Q: What surface of the target does this antibody Fv cover? The target is a DUF2188 domain-containing protein from an unclassified Sphingomonas.

Target sequence: MGQALYYVVSDDGRWKVRHSGADYPYLTRPMALSAAIDAAHSSGSRGHEAEVLVQDEGGAWHTEWAYGRDPYPPED

Starting design: VH: QVQLVESGGGLVKPGGSLRLSCAASGFTFSDHMMSWVRQAPGKGLEWVGRINSKARGYTTDYAAPVKGRFTFSRDDSKNTLYLQMSSLKTEDTALYYCTTVQYDDDSGIVWLDYWGQGTLVTVSS VL: DIQMTQSPSSLSASVGDRVTITCRASQSISKFANWYQQKPGKAPKFLIYAASRLQGGVPSRFRGSGSGTDFTLTISSLQPEDFATYYCQQEFRIHSTFGQGTKVEIK

Folding the sequences together gives this model.
């Protein structure tokens, strides 16, 4: 099974979950993050290496949540 | 005290146009996302759409039945929200509410906090 | 769009009864469900956000619960002023949707 990567992206007053070249819009960052974690958990349950990625202050991507590493549902 | 007062409703024939206004007071209007919700007589609530604040680029989202026919705008200097309706259909007959949209910083959840009393739009031959 | 389906469409109950209203989302909305109360001839009032958090000033007899697709509003001891129609709503997706409403009538 391959990787399932979910990127939380901000774009002009909105938030998106980017996955496999598609963007899914959300009104707030916590909503986008929650949706990305739900999707990654589903993909991980099907055998994919699933991760949610966010940018730090310097613009670098890092893993915010990973299937098998982090609890589901996430702790606050 | 937050107040929202809608106006501009009335009788209009199918295919016609109408402009609704929502006058706001008692809060910092320019900081708030605003929504329109409608309710046909004797029916349930139906979300019409939203318009964001200046800080969020004044972005708009429209429900599918009204997209392309309705346009939201706002004038922050006048604390006023507008709904321009065109190509009106009998299905658009409803009481139109404007609402403030609130955001809980802890959860990121959005809800419709304050509501006006509505302005009635009747689309009939 | 996410459909929000409420049950029942209407109910009759006596003062003091426990009333339960359910709302089912066609897709997961996490905990991002809201509840509104509308009395006849009045604008809706916001009651509950995030499935379970009460707006200030809402009586403690109102209680919300649920996550994912299944959500519940409970009134633990129905009062005469609770005669109203109740709506669930999601704002999780960009296109917000309401349930069709549940009318609560006092016997």
């Amino acid at each position: 099974m391959g990787q399932a990567l979910y990127y939380v992206v901000s774009d002009d007053g909105r938030w998106k979950v980017r996955h496999s070249g598609a963007d899914y819009p959300y009104l707030t960052r916590p909503m986008a993050l929650s949706a990305a974690i739900d999707a990654a958990h589903s993909s991980g349950s099907r055998g994919h290496e699933a991760e949610v990625l966010v940018q730090d202050e310097g613009g670098a991507w890092h893993t915010e949540w990973a299937y098998g590493r982090d609890p589901y549902p996430p702790e606050d | 005290q937050v107040q929202l007062v809608e106006s501009g409703g009335g009788l209009v024939k199918p295919g016609g146009s109408l402009r609704l206004s929502c006058a706001a007071s008692g809060f910092t209007f320019s900081d708030h996302m605003m929504s329109w919700v409608r309710q046909a007589p004797g029916k349930g609530l139906e979300w019409v759409g939203r318009i964001n604040s200046k800080a969020r680029g004044y972005t708009t989202d429209y429900a599918a039945p009204v997209k392309g026919r309705f346009t939201f705008s706002r004038d922050d200097s006048k604390n006023t929200l507008y709904l321009q309706m065109s190509s009106l259909k009998t299905e658009d007959t409803a009481l139109y509410y404007c609402t403030t949209v609130q955001y809980d910083d802890d959860s990121g959840i959005v809800w419709l906090d304050y509501w006006g009393q509505g302005t009635l739009v009747t689309v009939s031959s | 769009d996410i459909q929000m389906t409420q049950s029942p469409s209407s109910l009759s109950a006596s003062v003091g009864d426990r009333v339960t209203i359910t709302c089912r989302a066609s897709q997961s909305i996490s905990k991002f469900a809201n509840w509104y109360q509308q009395k006849p001839g009045k604008a809706p009032k916001f009651l509950i956000y995030a499935a379970s958090r009460l707006q200030g000033g809402v009586p403690s007899r109102f209680r919300g619960s649920g996550s994912g697709t299944d959500f519940t509003l409970t009134i633990s001891s129905l009062q005469p002023e609770d005669f109203a129609t109740y709506y669930c709503q999601q704002e999780f997706r960009i296109h917000s949707t309401f349930g069709q409403g549940t009318k609560v009538e006092i016997k």

A: It covers a patch running from the target's strand residues R14, P25 and Y26, across loop residues L27 and T28, to a helix bearing M31, S34 and A35. Numbering is sequential along each chain, with no antibody scheme. Every structure and binding effect described here is predicted by computation, not measured.

Q: What happens with VH R56N+S107T+V110A?

A: The candidate gives a predicted loss, so the starting design remains the current lead. In CDR-H3, VH V110 packs against target L27 and M31, which alanine hardly reaches. VH N56 gives up the arginine's faint contacts with target D12 and L27, while VH 107 grazes target P30 either way. Thinner packing may matter, but the substitutions cannot be judged separately.

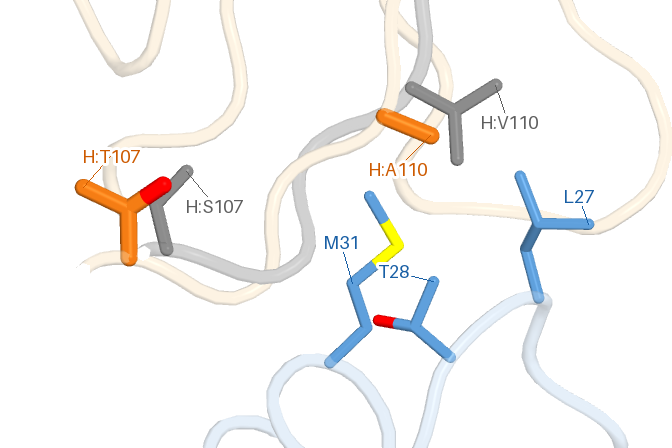
VH V110A and S107T near target L27, T28 and M31, with old side chains gray, new ones orange and target residues blue. Each close-up shows one of several predicted models, with close polar atoms joined by dashes; the discussion ignores those that don't recur across predictions.

Q: How does VH Y103I+I109S+V110A compare?

A: It brings a predicted gain and becomes the current lead. VH I103 packs on target T28 as the tyrosine does, and VH 109 stays at the fringe of target M31. VH A110 again loosens the packing, and VL I94 loses target L27. The contacts don't explain the gain, though they show that alanine at VH 110 can be accommodated.

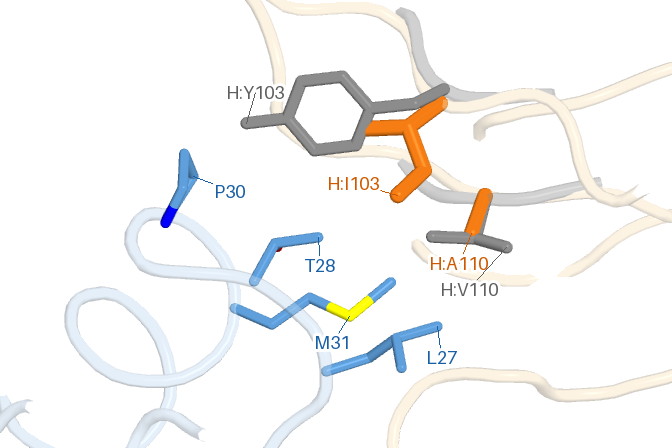
VH V110A and Y103I beside target L27, T28, P30 and M31.

Q: And VH R50K+G108P?

A: The predicted loss is large, and the complex has no reliable placement. In the current lead, VH R50 rests on target L27 and the backbone of VH G108 hydrogen-bonds to target T28. Proline restricts the backbone and lacks an amide hydrogen, so it could disrupt that arrangement, though the lysine may contribute.

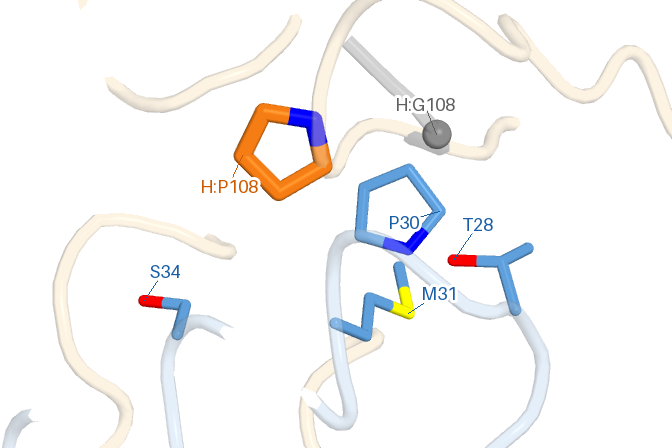
VH G108P with target T28, P30, M31 and S34.

Q: What about VH S107Q with VL E91R+I94S?

A: This too is a large predicted loss, with no dependable binding geometry. Serine removes the hydrophobic side chain that VL I94 lays against target P25 and Y26. VL E91R reverses a charge near nonpolar target L27 and M31, and VH 107 is peripheral. Either VL substitution is a plausible cause.

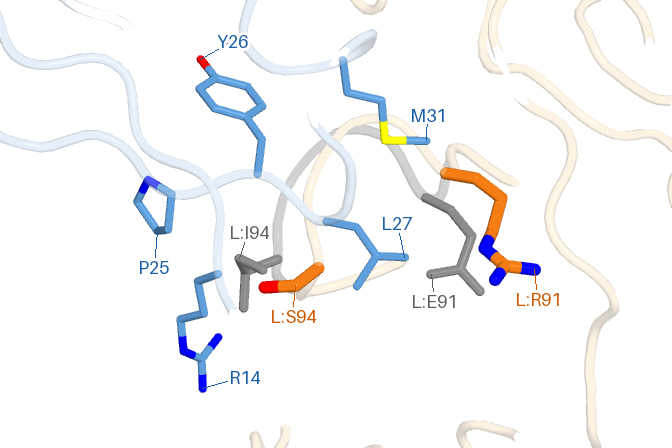
VL I94S and E91R, laid onto the earlier design's pose, near target R14, P25, Y26, L27 and M31.

Q: What does VH S107F with VL S30T do?

A: Predicted binding is essentially unchanged, and neither substitution is kept. In CDR-L1, VL 30 trades a hydrogen bond to target S34 for packing against it. Even phenylalanine at VH 107 only brushes target P30, suggesting that added bulk there finds little to grip.

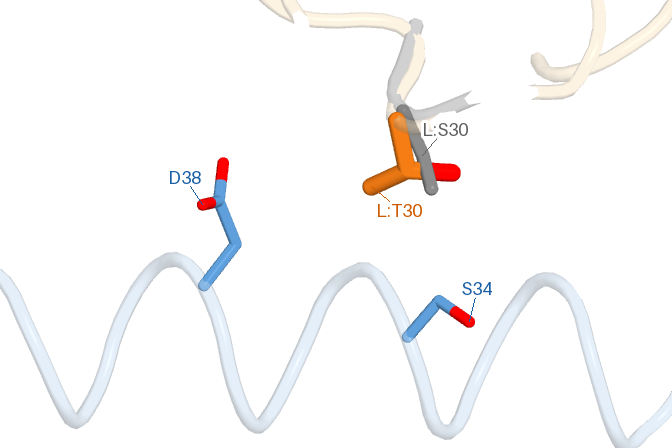
VL S30T next to target S34 and D38.

Q: How about VH A110S with VL F92L?

A: The prediction stays about level, so the current lead stands. In CDR-L3, leucine at VL 92 keeps target Y26 and M31 but lacks the ring's reach to A35. VL R93 loses target Y26 while VL I94 regains target L27, perhaps an even trade. VH 110 remains a marginal contact.

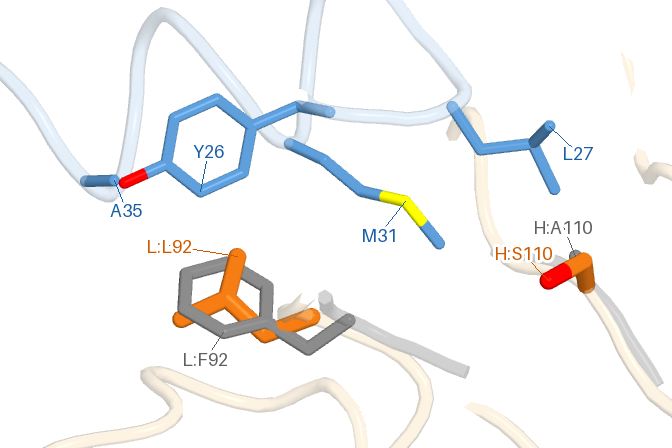
VL F92L and VH A110S among target Y26, L27, M31 and A35.

Q: What comes of VH R56Y with VL R93A+I94T?

A: A predicted loss results. VL A93 no longer packs on target Y26. VL T94 keeps target P25 and hydrogen-bonds to its backbone, but also leaves Y26, and VH Y56 merely skims target G13. The new bond apparently does not make up for uncovering the target's aromatic ring.

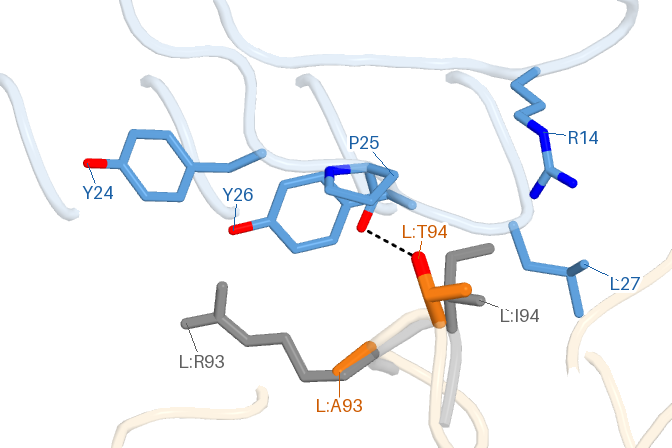
VL I94T and R93A facing target R14, P25, Y26 and L27.

Q: And VH N52D+R56N?

A: This pair yields a predicted gain and is carried forward as the current lead. In CDR-H2, VH N52 only grazes target G13, whereas aspartate forms a salt bridge with target R14. VH T59 now packs on R14 and VL I94 recovers target L27, although the VH T60 backbone loses its hydrogen bond to R14 and positively charged VH R50 lies close to it. Adding an acid and removing an arginine probably both suit this positive spot.

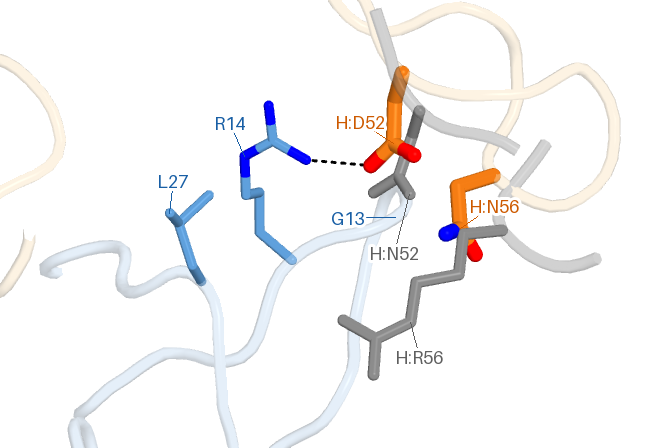
VH R56N and N52D around target G13, R14 and L27.

Q: How does VH I103F with VL E91D+F92Y fare?

A: It comes out as a predicted loss. VH F103 still packs on target T28, and VL 91 remains barely in contact. VL Y92 retains target Y26, M31 and A35 and even adds a hydrogen bond to the A35 backbone. These contacts leave the loss unexplained.

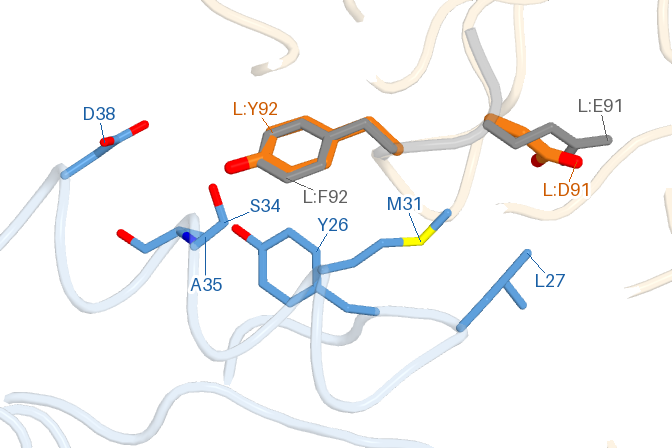
VL F92Y and E91D with target Y26, L27, M31, S34 and A35.

Q: What about VH G108Q with VL I94L?

A: Here the predicted loss is large. VH Q108 keeps the backbone bond to target T28 and adds packing on T28 and P30, while VL L94 shifts from target Y26 toward R14. The CDR-H3 loop may need glycine's conformational freedom, or the target's strand may fit isoleucine's branching better.

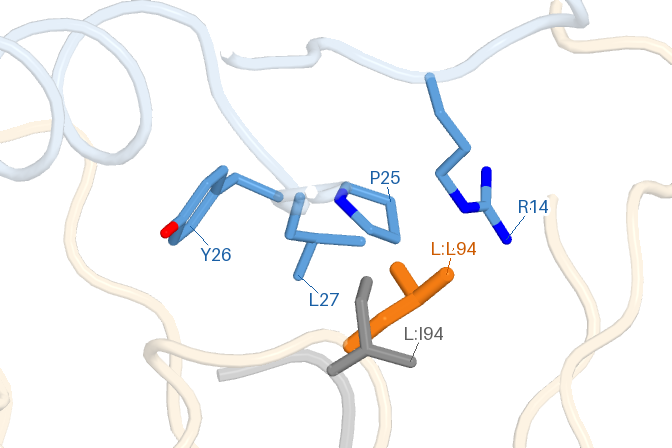
VL I94L against target R14, P25, Y26 and L27.

Q: What follows from VH D52N with VL F32Y+E91M?

A: The model gives a predicted loss. Neutral VH N52 forfeits the salt bridge with target R14, and VL I94 slips off target L27, although the VH T60 backbone bond returns. VL 32 packs on target M31 with either ring, and VL M91 adds no firm contact. The missing charge pair is the likeliest explanation.

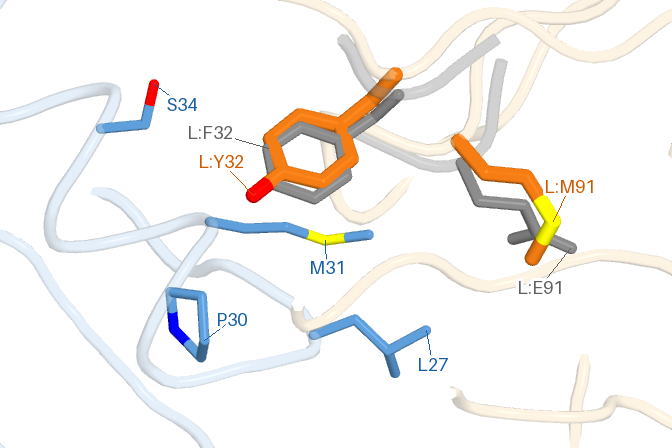
VL F32Y and E91M near target L27, P30, M31 and S34.

Q: And VH R50K+D52E?

A: Both charges are preserved, yet the result is a predicted loss. VH E52 still pairs with target R14, and VH K50 packs on target L27 without the close approach to R14's like charge. VH T59, however, loses its packing on R14. Side-chain length and shape seem to matter here as well as charge.

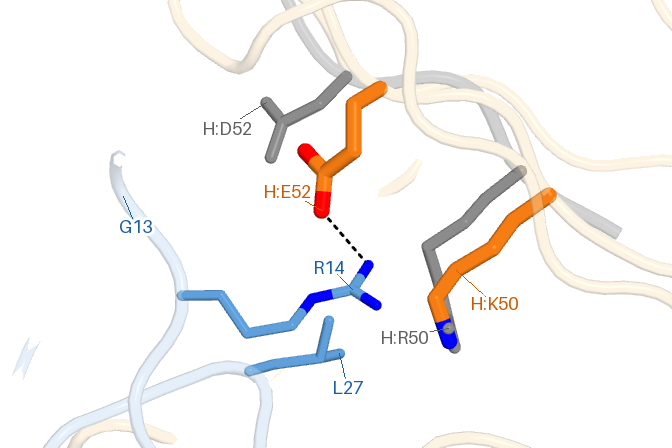
VH R50K and D52E beside target G13, R14 and L27.

Q: How does VH D52N+S107D do?

A: It shows a predicted loss. The salt bridge to target R14 disappears again, along with VH T59's packing there and VL I94's on target L27. VH D107 hardly meets target P30. Since VH N56 is still present, this supports a role for the acid at VH 52, though a cost from D107 cannot be excluded.

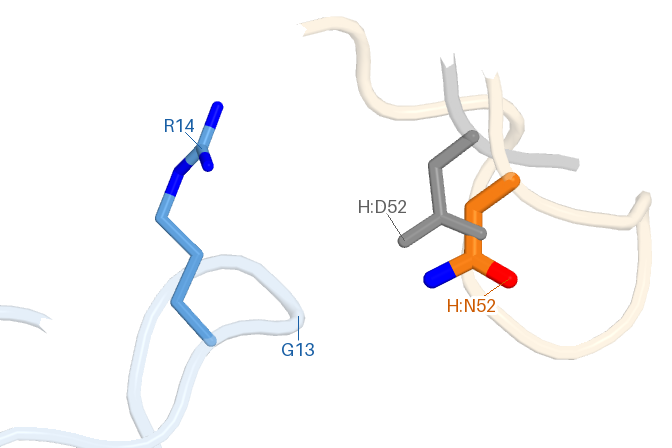
VH D52N with target G13 and R14.

Q: What about VH G108D+L112K with VL F92M?

A: A large predicted loss follows. VH D108 packs on target P30 but loses the backbone bond to T28, and VH 112 has no stable target contact before or after. VL M92 gives up target A35 while gaining a backbone hydrogen bond with L27. The unaltered VH D52 also loses its salt bridge, suggesting a shift across the interface.

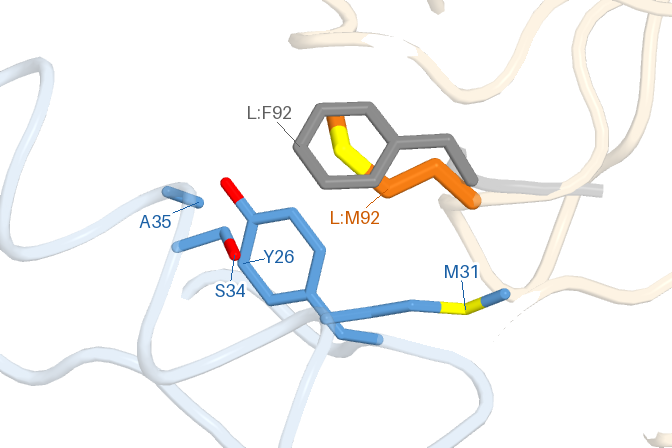
VL F92M among target Y26, M31, S34 and A35.

Q: What is the effect of VH R50I+S107L with VL S30Y?

A: Together they make a predicted loss. VL Y30 reaches farther along the target's helix than serine, packing on S34 and D38 and hydrogen-bonding to D38 and the S34 backbone. But VH I50 scarcely reaches target L27, and VH L107 stays peripheral. Losing the arginine's packing may outweigh whatever the tyrosine offers.

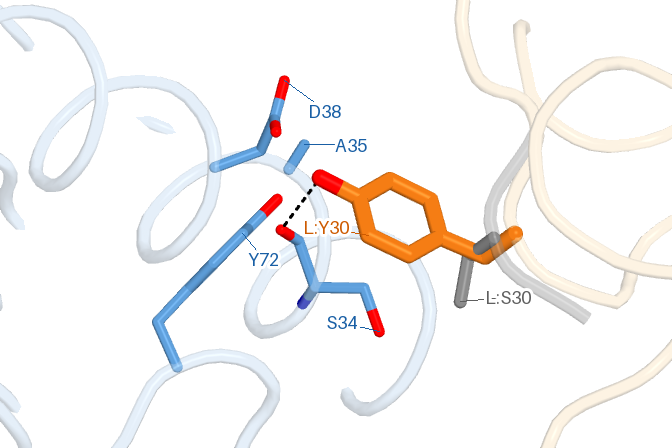
VL S30Y by target S34, A35 and D38.

Q: And VH S53N+A110V with VL H95P?

A: There is no appreciable predicted change, and the current lead is retained. VH V110 restores packing on target L27 and M31. Around target R14, VH N53 makes a glancing contact and N56 begins to pack, but T59's packing and D61's salt bridge go. VL 95 has no lasting target contact either way. The changes may simply cancel.

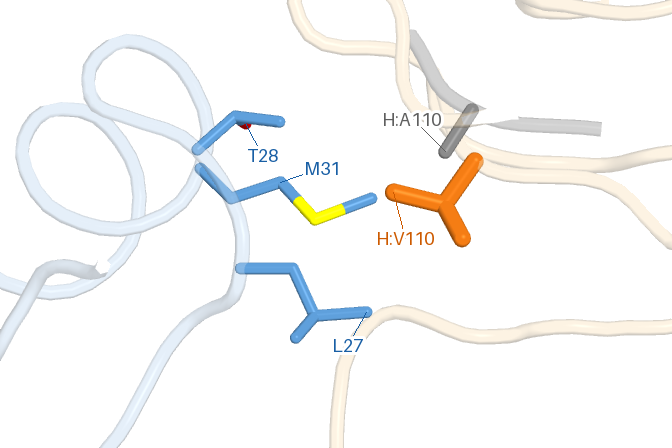
VH A110V next to target L27, T28 and M31.

Q: How does VH G108E with VL E91L+F92V turn out?

A: The candidate suffers a large predicted loss. VH E108 contacts target P30 in place of the backbone bond to T28, VH I103 leaves T28, and the VH D52 salt bridge breaks. VL V92 loses target A35 but bonds to the L27 backbone, and VL L91 remains marginal. The resemblance to the VH G108D candidate points to the glycine, although VL 92 changes in both.

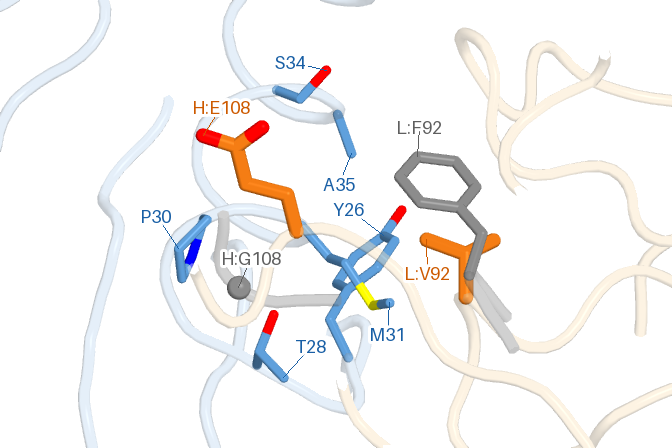
VL F92V and VH G108E with target Y26, T28, P30, M31 and A35.

Q: What about VH R50L+D52W with VL F32I?

A: That combination produces a large predicted loss. VH W52 packs on target R14 and L27 but cannot form a salt bridge, and VH L50 only skirts L27. VL I32 keeps target M31, yet VL F92 leaves Y26 and M31, and VL S30 loses its bond to target S34. The hydrophobic replacements appear to unsettle contacts on both chains.

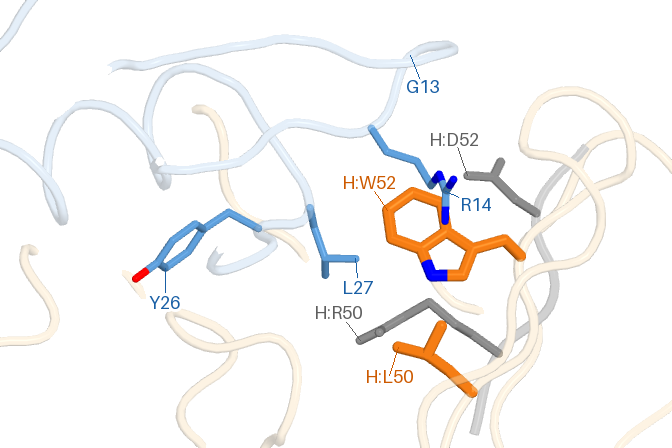
VH D52W and R50L near target G13, R14, Y26 and L27.

Q: Which design is best overall?

A: The one carrying VH N52D+R56N+Y103I+I109S+V110A, with VL unchanged. It shows a large predicted gain over the start, and its interface is modelled with confidence.

Final design: VH: QVQLVESGGGLVKPGGSLRLSCAASGFTFSDHMMSWVRQAPGKGLEWVGRIDSKANGYTTDYAAPVKGRFTFSRDDSKNTLYLQMSSLKTEDTALYYCTTVQIDDDSGSAWLDYWGQGTLVTVSS VL: DIQMTQSPSSLSASVGDRVTITCRASQSISKFANWYQQKPGKAPKFLIYAASRLQGGVPSRFRGSGSGTDFTLTISSLQPEDFATYYCQQEFRIHSTFGQGTKVEIK

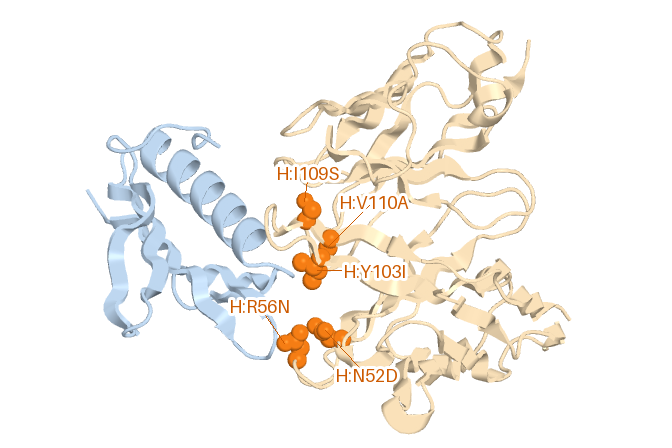
The whole final complex, with the target pale blue, the binder pale orange and side chains that differ from the start as orange spheres.

Q: What does this target want from a binder?

A: The predictions favor acids around target R14: aspartate at VH 52 and the framework's VH D61, with VH T59 packing alongside. They favor covering target L27 with VH M33 and the long side chain of VH R50, despite its charge. At target T28, they favor isoleucine at VH 103 and glycine at VH 108, which supplies a backbone hydrogen bond.

Target P25, Y26, M31 and A35 suit mostly hydrophobic packing from VL F32, F92 and I94, helped by VL R93. Leucine appears tolerable at VL 92, as does serine or threonine at VL 30 beside target S34. VH 107 and 110 seem more permissive.

The predictions argue most strongly against replacing VH G108, and also against neutralizing VH D52 or replacing VH R50, VL E91 or VL I94, though each is only tested alongside other substitutions. Extra contacts alone are a poor guide, since several candidates add them and still show a predicted loss.